A binder for this bacterial four-helix bundle protein faces a mixed surface. Greasy side chains lie among charged and polar ones, spread over helices and an adjoining loop, and covering the greasy ones risks stripping water from their neighbours without offering anything in return.

Here we compare variants of a nanobody, each built on the best design so far, which we call the template. Every structure and every change in binding comes from computation, and none has been measured.

The target sequence: MSRRGFKDLIAWQKAKDLAVKIYRITGNGALSKDFGMRDQLCRSAVSIASNLAEGDERDTDKDAVRFFFIAKGSLAELRTQLLICCEVRLLNQSDYEHFEADCATLAKIIGSLIKFRQKAGRDGRRESSRDREQA

The starting nanobody: EVQLVESGGGLVQPGRSLTLSCAASGFTIDLYIMGWYRQAPGKQRELVAAILFSFTYYIDSVRGRFTISRDNAKNSIYLQMNSLRPEDTALYYCARADWGYLIESSFPYWGQGTQVTVSS

This is the structural model for those sequences.
């Protein structure tokens, strides 16, 4: 019955999982006591998933892609913050490497989603999540 | 033209292993979600495993026993099936998503399937 929803979108699923991991790591150790950095990390991580969900709910591929680019920007912000955390020893090297690997994979997934939706928009074949069942 | 050709199925005893292969042509697999589905007699087709870049997904009944992988140079994906059980008996299909979703309606391209039968 349910068609595609943003919860079935792989990019969203991975972004949501990453945000949960960020909440967990910032709740422990040195990061739990650096409230400014903790707030920035969590905000950036949630923004990725939120913008992917919003883009998937837009009527046109052009609008969807705009939000996917915002999500990609939030991911770059998160990657920057994680590296800073590692260099000032708020995050150990092993945890940083795991997060960076997850971020790098998510960046590729979002980039591929953008490319696919841009191609679909030019071809005029993209289904509306609300109004169309067929392209 | 998109084509997916599965191979590697067969009859095996419980506890043994098989490796399924899927050769893709007409597109490069590196930017697409690729998956393995299976359909047992009288049952609905179910997603078994999927892969995109380093991301992998498995259904609970195969997690820890099956491994999906890909080789971009050969434009192929694989399913390593270890510790096979009779309930793994099914026709296994290679599939490509129409992008971004892990539901059957998002996989419009399918191979013809390769039969895996696990019995004593």

Residues are numbered sequentially along each chain, with no antibody numbering scheme. CDR1, CDR2 and CDR3 are the nanobody's binding loops.

## Glycine at 99

The first candidate puts glycine in place of Trp99 in CDR3. The starting design has no reliable modelled pose, so we cannot say what the tryptophan touches. Predicted binding places the candidate above the start, and it becomes the template. Gly99 only grazes the target's Phe116, so the benefit probably comes from removing an awkward bulk.

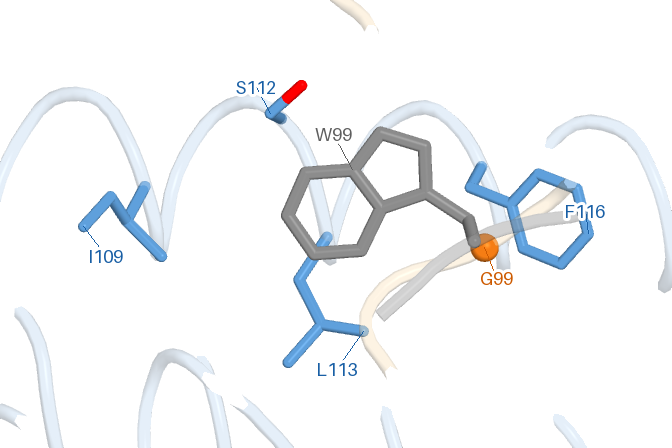
Glycine (new, orange) in place of Trp99 (old, gray), with target residues Ile109, Ser112, Leu113 and Phe116 in blue. The close-ups each come from a single predicted structure, whose polar contacts are dashed; the text goes by what most predictions agree on, which may be fewer bonds.

## Tyrosine at 100

Next comes tyrosine in place of Gly100, whose backbone hydrogen-bonds to that of the target's Ile10. Applied to the template, the substitution strongly favors predicted binding and is carried forward.

The backbone bond stays, and the ring settles against target residues Ile10, Ser112, Leu113 and Phe116. Covering this largely hydrophobic patch is the likely gain. Elsewhere, the binder's Phe55 and Tyr57 reach target Gln13, while its Leu31 and Phe53 let go of target Ser112.

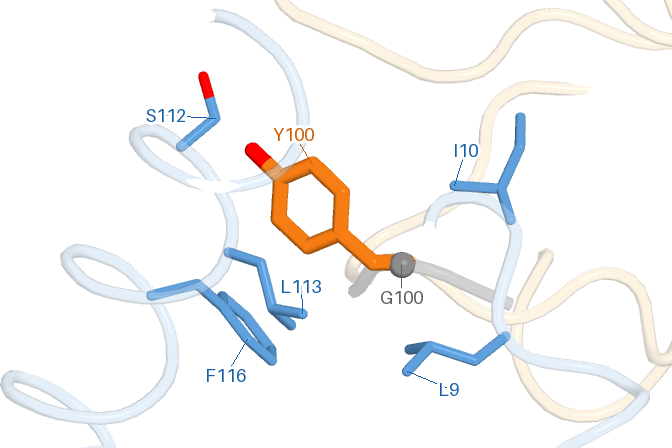
Tyrosine in place of Gly100, with target Ile10, Ser112, Leu113 and Phe116.

## Phenylalanine at 100

Phenylalanine in place of Tyr100 removes just the hydroxyl from the ring covering that patch. Modelled binding is essentially unaffected, and the template keeps tyrosine. Phenylalanine makes the same backbone bond and touches the same residues, which suggests that the ring does the work.

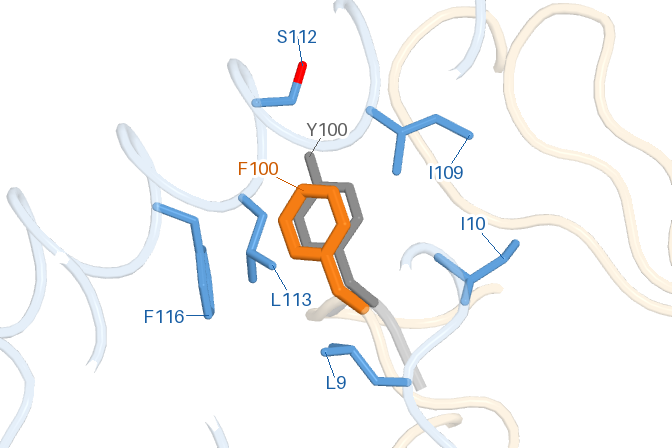
Phenylalanine in place of Tyr100, with target Ile10, Ser112, Leu113 and Phe116.

## Methionine at 55

In CDR2, Phe55 rests against the target's Ile10, Gln13, Lys14 and Ile109. For this binder, methionine in place of Phe55 greatly hinders predicted binding, and it is dropped.

Methionine keeps target Lys14 and Ile109 but trades Ile10 and Gln13 for Thr105 and Leu106, while the backbone of binder Thr56 gains a hydrogen bond to Lys14. A flexible chain seems a poor stand-in for a flat, rigid ring.

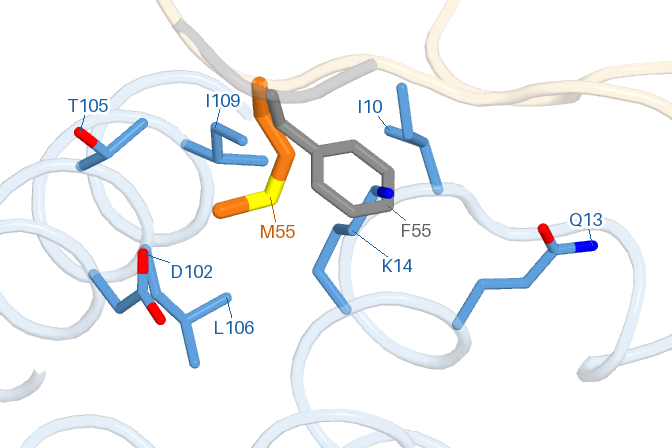
Methionine in place of Phe55, with target Ile10, Gln13, Lys14, Thr105, Leu106 and Ile109.

## Phenylalanine at 99

This candidate has phenylalanine in place of Gly99, which scarcely meets the target's Phe116. It is expected to bind far worse, so glycine stays. The new ring reaches target Phe116 and Glu127, and those contacts alone do not explain the loss. Together with the tryptophan result, it hints that large aromatics fit badly here.

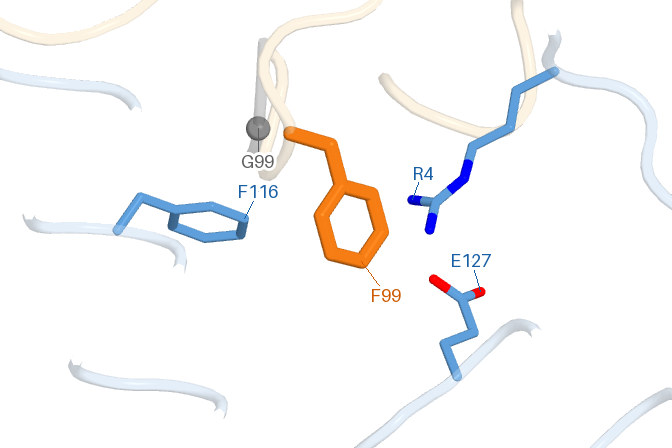
Phenylalanine in place of Gly99, with target Arg4, Phe116 and Glu127.

## Glycine at 31, asparagine at 99

Two substitutions arrive together: glycine in place of Leu31, a CDR1 residue with no lasting target contact, and asparagine in place of Gly99, at the fringe of target Phe116. The resulting sequence is predicted to bind more tightly, and both enter the template.

Asn99 leans on Phe116, while Gly31 also lacks a consistent partner. A modest side chain may suit position 99, but neither substitution is tested alone, so neither can take the credit.

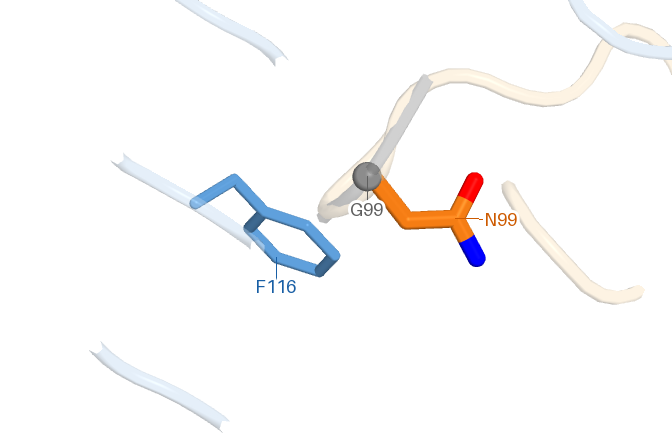
Asparagine in place of Gly99, with target Phe116.

## Arginine at 100

Arginine in place of Tyr100 brings a charge to the patch formed by target Ile10, Ser112, Leu113 and Phe116. The prediction puts this candidate far below the template. The backbone bond survives, but the side chain lies only against Leu113, probably leaving much of the greasy surface uncovered.

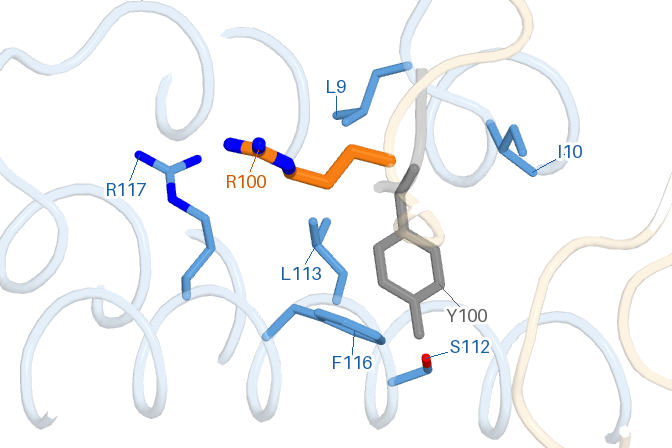
Arginine in place of Tyr100, with target Ile10, Leu113, Phe116 and Arg117.

## Histidine at 100, serine at 101

Here histidine in place of Tyr100, on that same patch, is paired with serine in place of Tyr101. Tyr101 nestles among target Arg4, Asp8, Leu9 and Asp56, and hydrogen-bonds to Asp56 and Arg117.

Applied together, they heavily disfavor computed binding, and no dependable pose remains. Replacing two neighbouring tyrosines with smaller polar residues plausibly removes too much of the interface, though their shares of the loss cannot be separated.

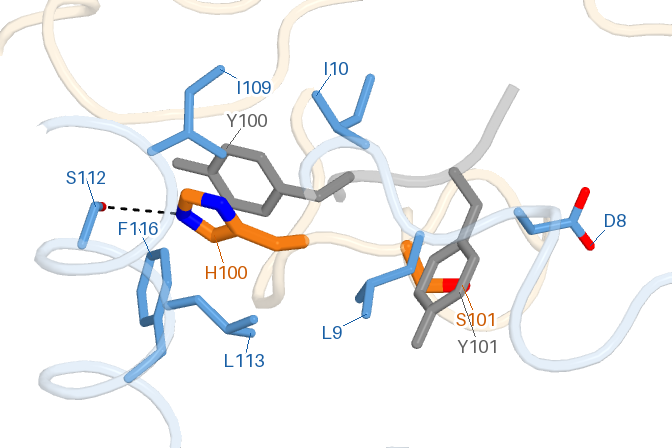
Histidine and serine in place of Tyr100 and Tyr101, with target Asp8, Leu9, Ile10 and Phe116.

## Valine at 55

Valine in place of Phe55 sets a small branched side chain where the ring meets target Ile10, Gln13, Lys14 and Ile109. Predicted binding suffers, and the template stands.

Valine exchanges Gln13 for target Thr105. In CDR3, Tyr100 stops packing against target Ile10 and Tyr101 loses its hydrogen bond to target Arg117, so the smaller residue may shift how the whole nanobody sits.

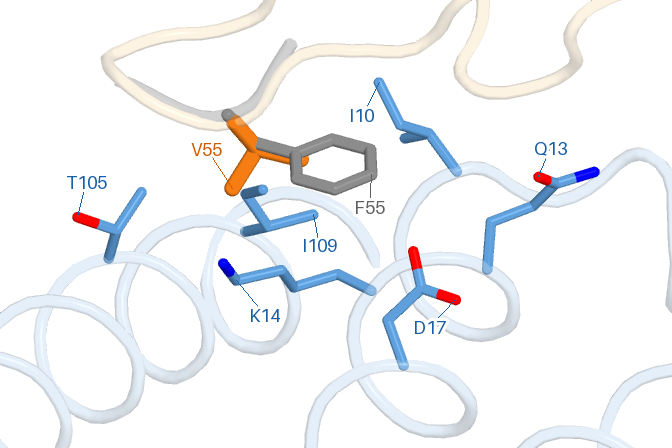
Valine in place of Phe55, with target Ile10, Gln13, Lys14, Thr105 and Ile109.

## Isoleucine at 53

Phe53, also in CDR2, lies against the target's Lys108 and Ile109. Isoleucine in place of Phe53 hinders modelled binding and is not kept.

Isoleucine touches target Thr105 and Lys108 but misses Ile109. The binder's Phe55 and Tyr57 also part from target Gln13, and its Tyr101 no longer bonds to target Arg117. The ring may help to position its neighbours.

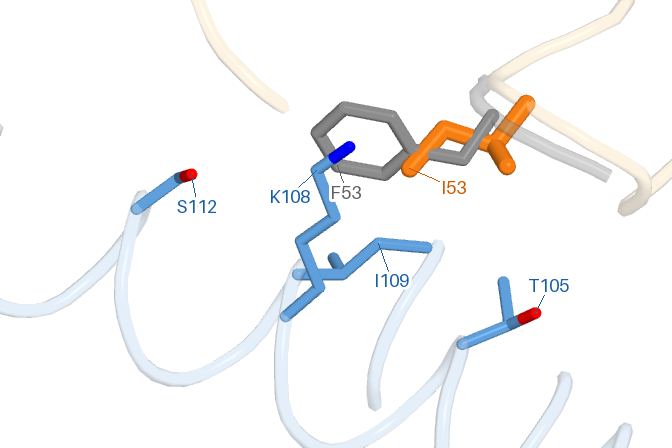
Isoleucine in place of Phe53, with target Thr105, Lys108 and Ile109.

## Arginine at 102

Leu102 in CDR3 touches the target's Ile10 and shares a backbone-to-backbone hydrogen bond with its Asp8. Given arginine in place of Leu102, the nanobody is expected to bind far worse, and it cannot be placed on the target with confidence. A long, charged side chain is presumably a poor partner for Ile10.

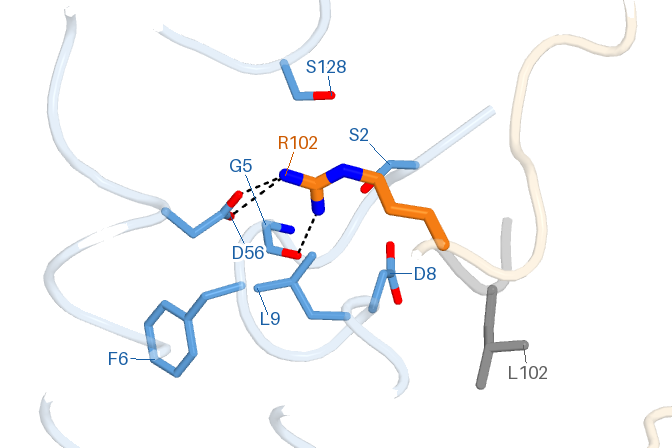
Arginine in place of Leu102, with target Gly5, Asp8, Leu9 and Asp56.

## Lysine at 52, glutamate at 103

This candidate combines lysine in place of Leu52, which contacts target Ile10 and Ile109, with glutamate in place of Ile103, which contacts target Arg4 and Asp8. The sequence is predicted to bind much more loosely, with no trustworthy pose.

Lysine would bring charge between two isoleucines, and glutamate might be repelled by Asp8 even with Arg4 nearby. Either or both could be responsible.

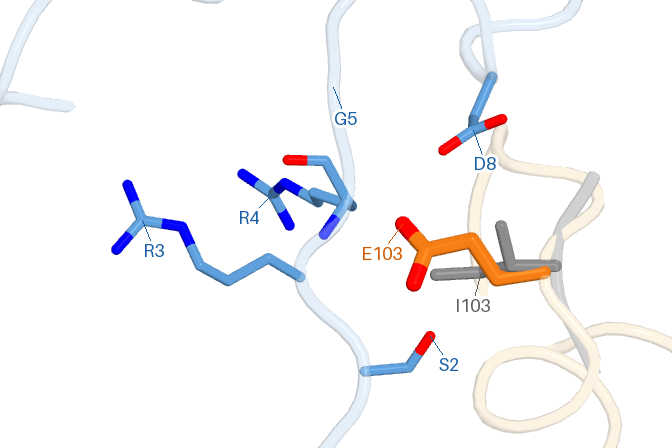
Glutamate in place of Ile103, laid onto the template's pose, with target Arg4, Gly5 and Asp8.

## Tyrosine at 55

Tyrosine in place of Phe55 adds a hydroxyl to the ring beside target Ile10, Gln13, Lys14 and Ile109. The prediction places it about level with the template, which keeps phenylalanine.

Tyrosine gains a hydrogen bond to target Asp17, but neither it nor binder Tyr57 touches Gln13. Binder Ser54 now rests on target Thr105 without its former hydrogen bond. The gains and losses appear to cancel.

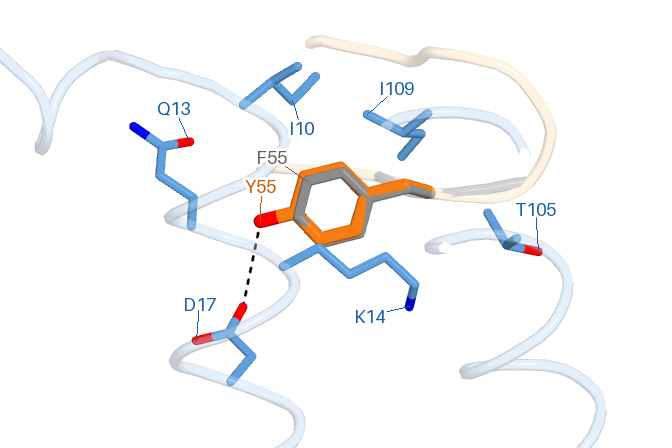
Tyrosine in place of Phe55, with target Ile10, Gln13, Lys14, Asp17 and Ile109.

## Phenylalanine at 33, arginine at 52

Phenylalanine in place of Ile33, in CDR1, comes with arginine in place of Leu52. Both old residues touch the target's Ile10, and Leu52 also meets its Ile109. The pair strongly disfavors predicted binding and leaves the pose uncertain. Crowding by the ring and burial of a charge are both plausible causes.

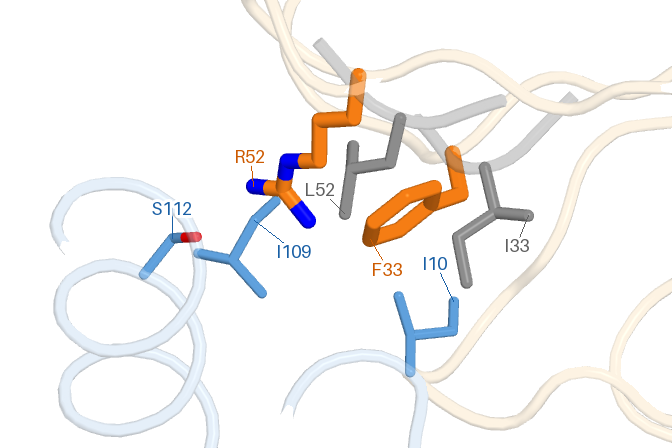
Phenylalanine and arginine in place of Ile33 and Leu52, with target Ile10, Ile109 and Ser112.

## Leucine at 53

Leucine in place of Phe53 offers target Lys108 and Ile109 a hydrophobic partner without a ring. Computed binding suffers, so Phe53 stays.

Leucine keeps both contacts and adds target Thr105. However, binder Phe55 slides from target Ile10 and Gln13 toward Thr105 and Leu106, binder Tyr57 leaves Gln13, and the backbone of binder Thr56 bonds to target Lys14. As with isoleucine, losing the ring seems to reseat CDR2.

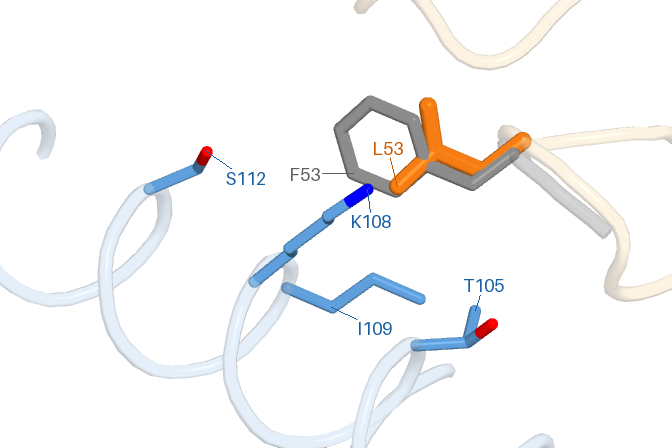
Leucine in place of Phe53, with target Thr105, Lys108 and Ile109.

## Isoleucine at 55

Isoleucine in place of Phe55 presents a branched hydrocarbon to target Ile10, Gln13, Lys14 and Ile109. For this binder, it severely hinders predicted binding.

It touches the same residues as valine, and binder Tyr101 again loses its bond to target Arg117. This fits a preference for an aromatic ring, although the contacts do not explain why the penalty exceeds valine's.

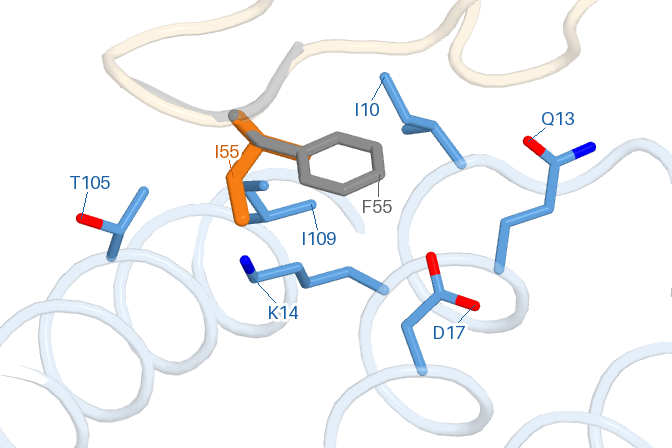
Isoleucine in place of Phe55, with target Ile10, Gln13, Lys14, Thr105 and Ile109.

## Tryptophan at 102

Tryptophan in place of Leu102 enlarges the residue that touches target Ile10 and pairs with the backbone of target Asp8. With it, the nanobody is expected to bind far worse, and no convincing pose emerges. Since arginine fares similarly, space may be limited where the two backbones meet.

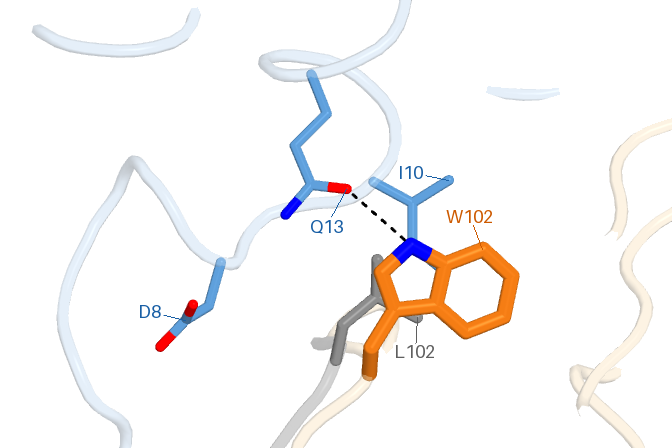
Tryptophan in place of Leu102, with target Asp8, Ile10 and Gln13.

## Asparagine at 100

Asparagine in place of Tyr100 puts a small amide where the ring covers target Ile10, Ser112, Leu113 and Phe116. This sequence is predicted to bind much more loosely.

Asparagine keeps the backbone bond and adds a hydrogen bond to Ser112, but packs only against Leu113. Binder Ser54 loses its bond to target Thr105, and binder Phe55 and Tyr57 leave target Gln13. The new polar contact apparently cannot repay the lost ring.

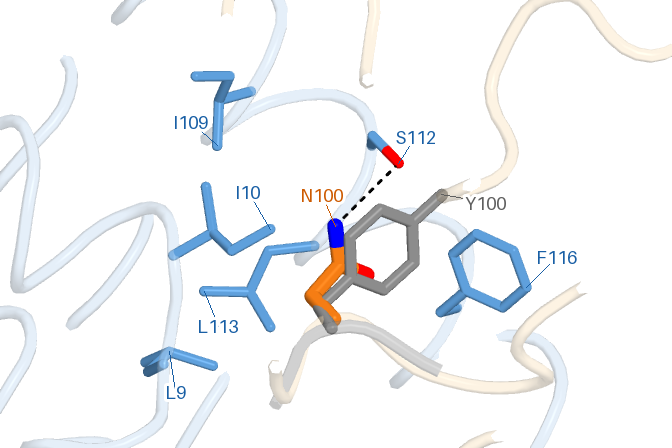
Asparagine in place of Tyr100, with target Ile10, Ser112, Leu113 and Phe116.

## What this target wants

The best design overall carries Gly31, Asn99 and Tyr100. It has a confidently modelled interface and is predicted to bind far better than the start.

Its sequence: EVQLVESGGGLVQPGRSLTLSCAASGFTIDGYIMGWYRQAPGKQRELVAAILFSFTYYIDSVRGRFTISRDNAKNSIYLQMNSLRPEDTALYYCARADNYYLIESSFPYWGQGTQVTVSS

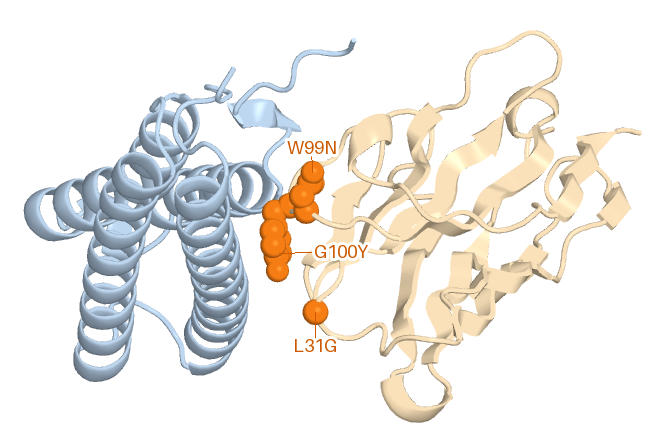
The whole final complex, with the target pale blue, the binder pale orange and side chains that differ from the start as orange spheres.

The predictions favor a binder that surrounds the target's Ile10 with hydrophobic side chains, here Ile33, Leu52, Phe55, Tyr100 and Leu102. Backbone hydrogen bonds from binder positions 100 and 102 to target Ile10 and Asp8 line CDR3 up alongside it.

In CDR3, they favor tyrosine or phenylalanine at 100, leucine over arginine or tryptophan at 102, and a small residue such as glycine or asparagine at 99. Tyr101 and Ile103 cover the region around target Arg4 and Asp8, although they, like binder positions 33 and 52, are varied only in pairs. In CDR2, the preference is for phenylalanine at 53 and phenylalanine or tyrosine at 55, with Ser54 bonding to target Thr105 and Tyr57 resting on target Gln13.

The predictions argue against large aromatics at 99, charges beside target Ile10, and aliphatic or small polar replacements for the interface rings, even when a new hydrogen bond comes with the trade.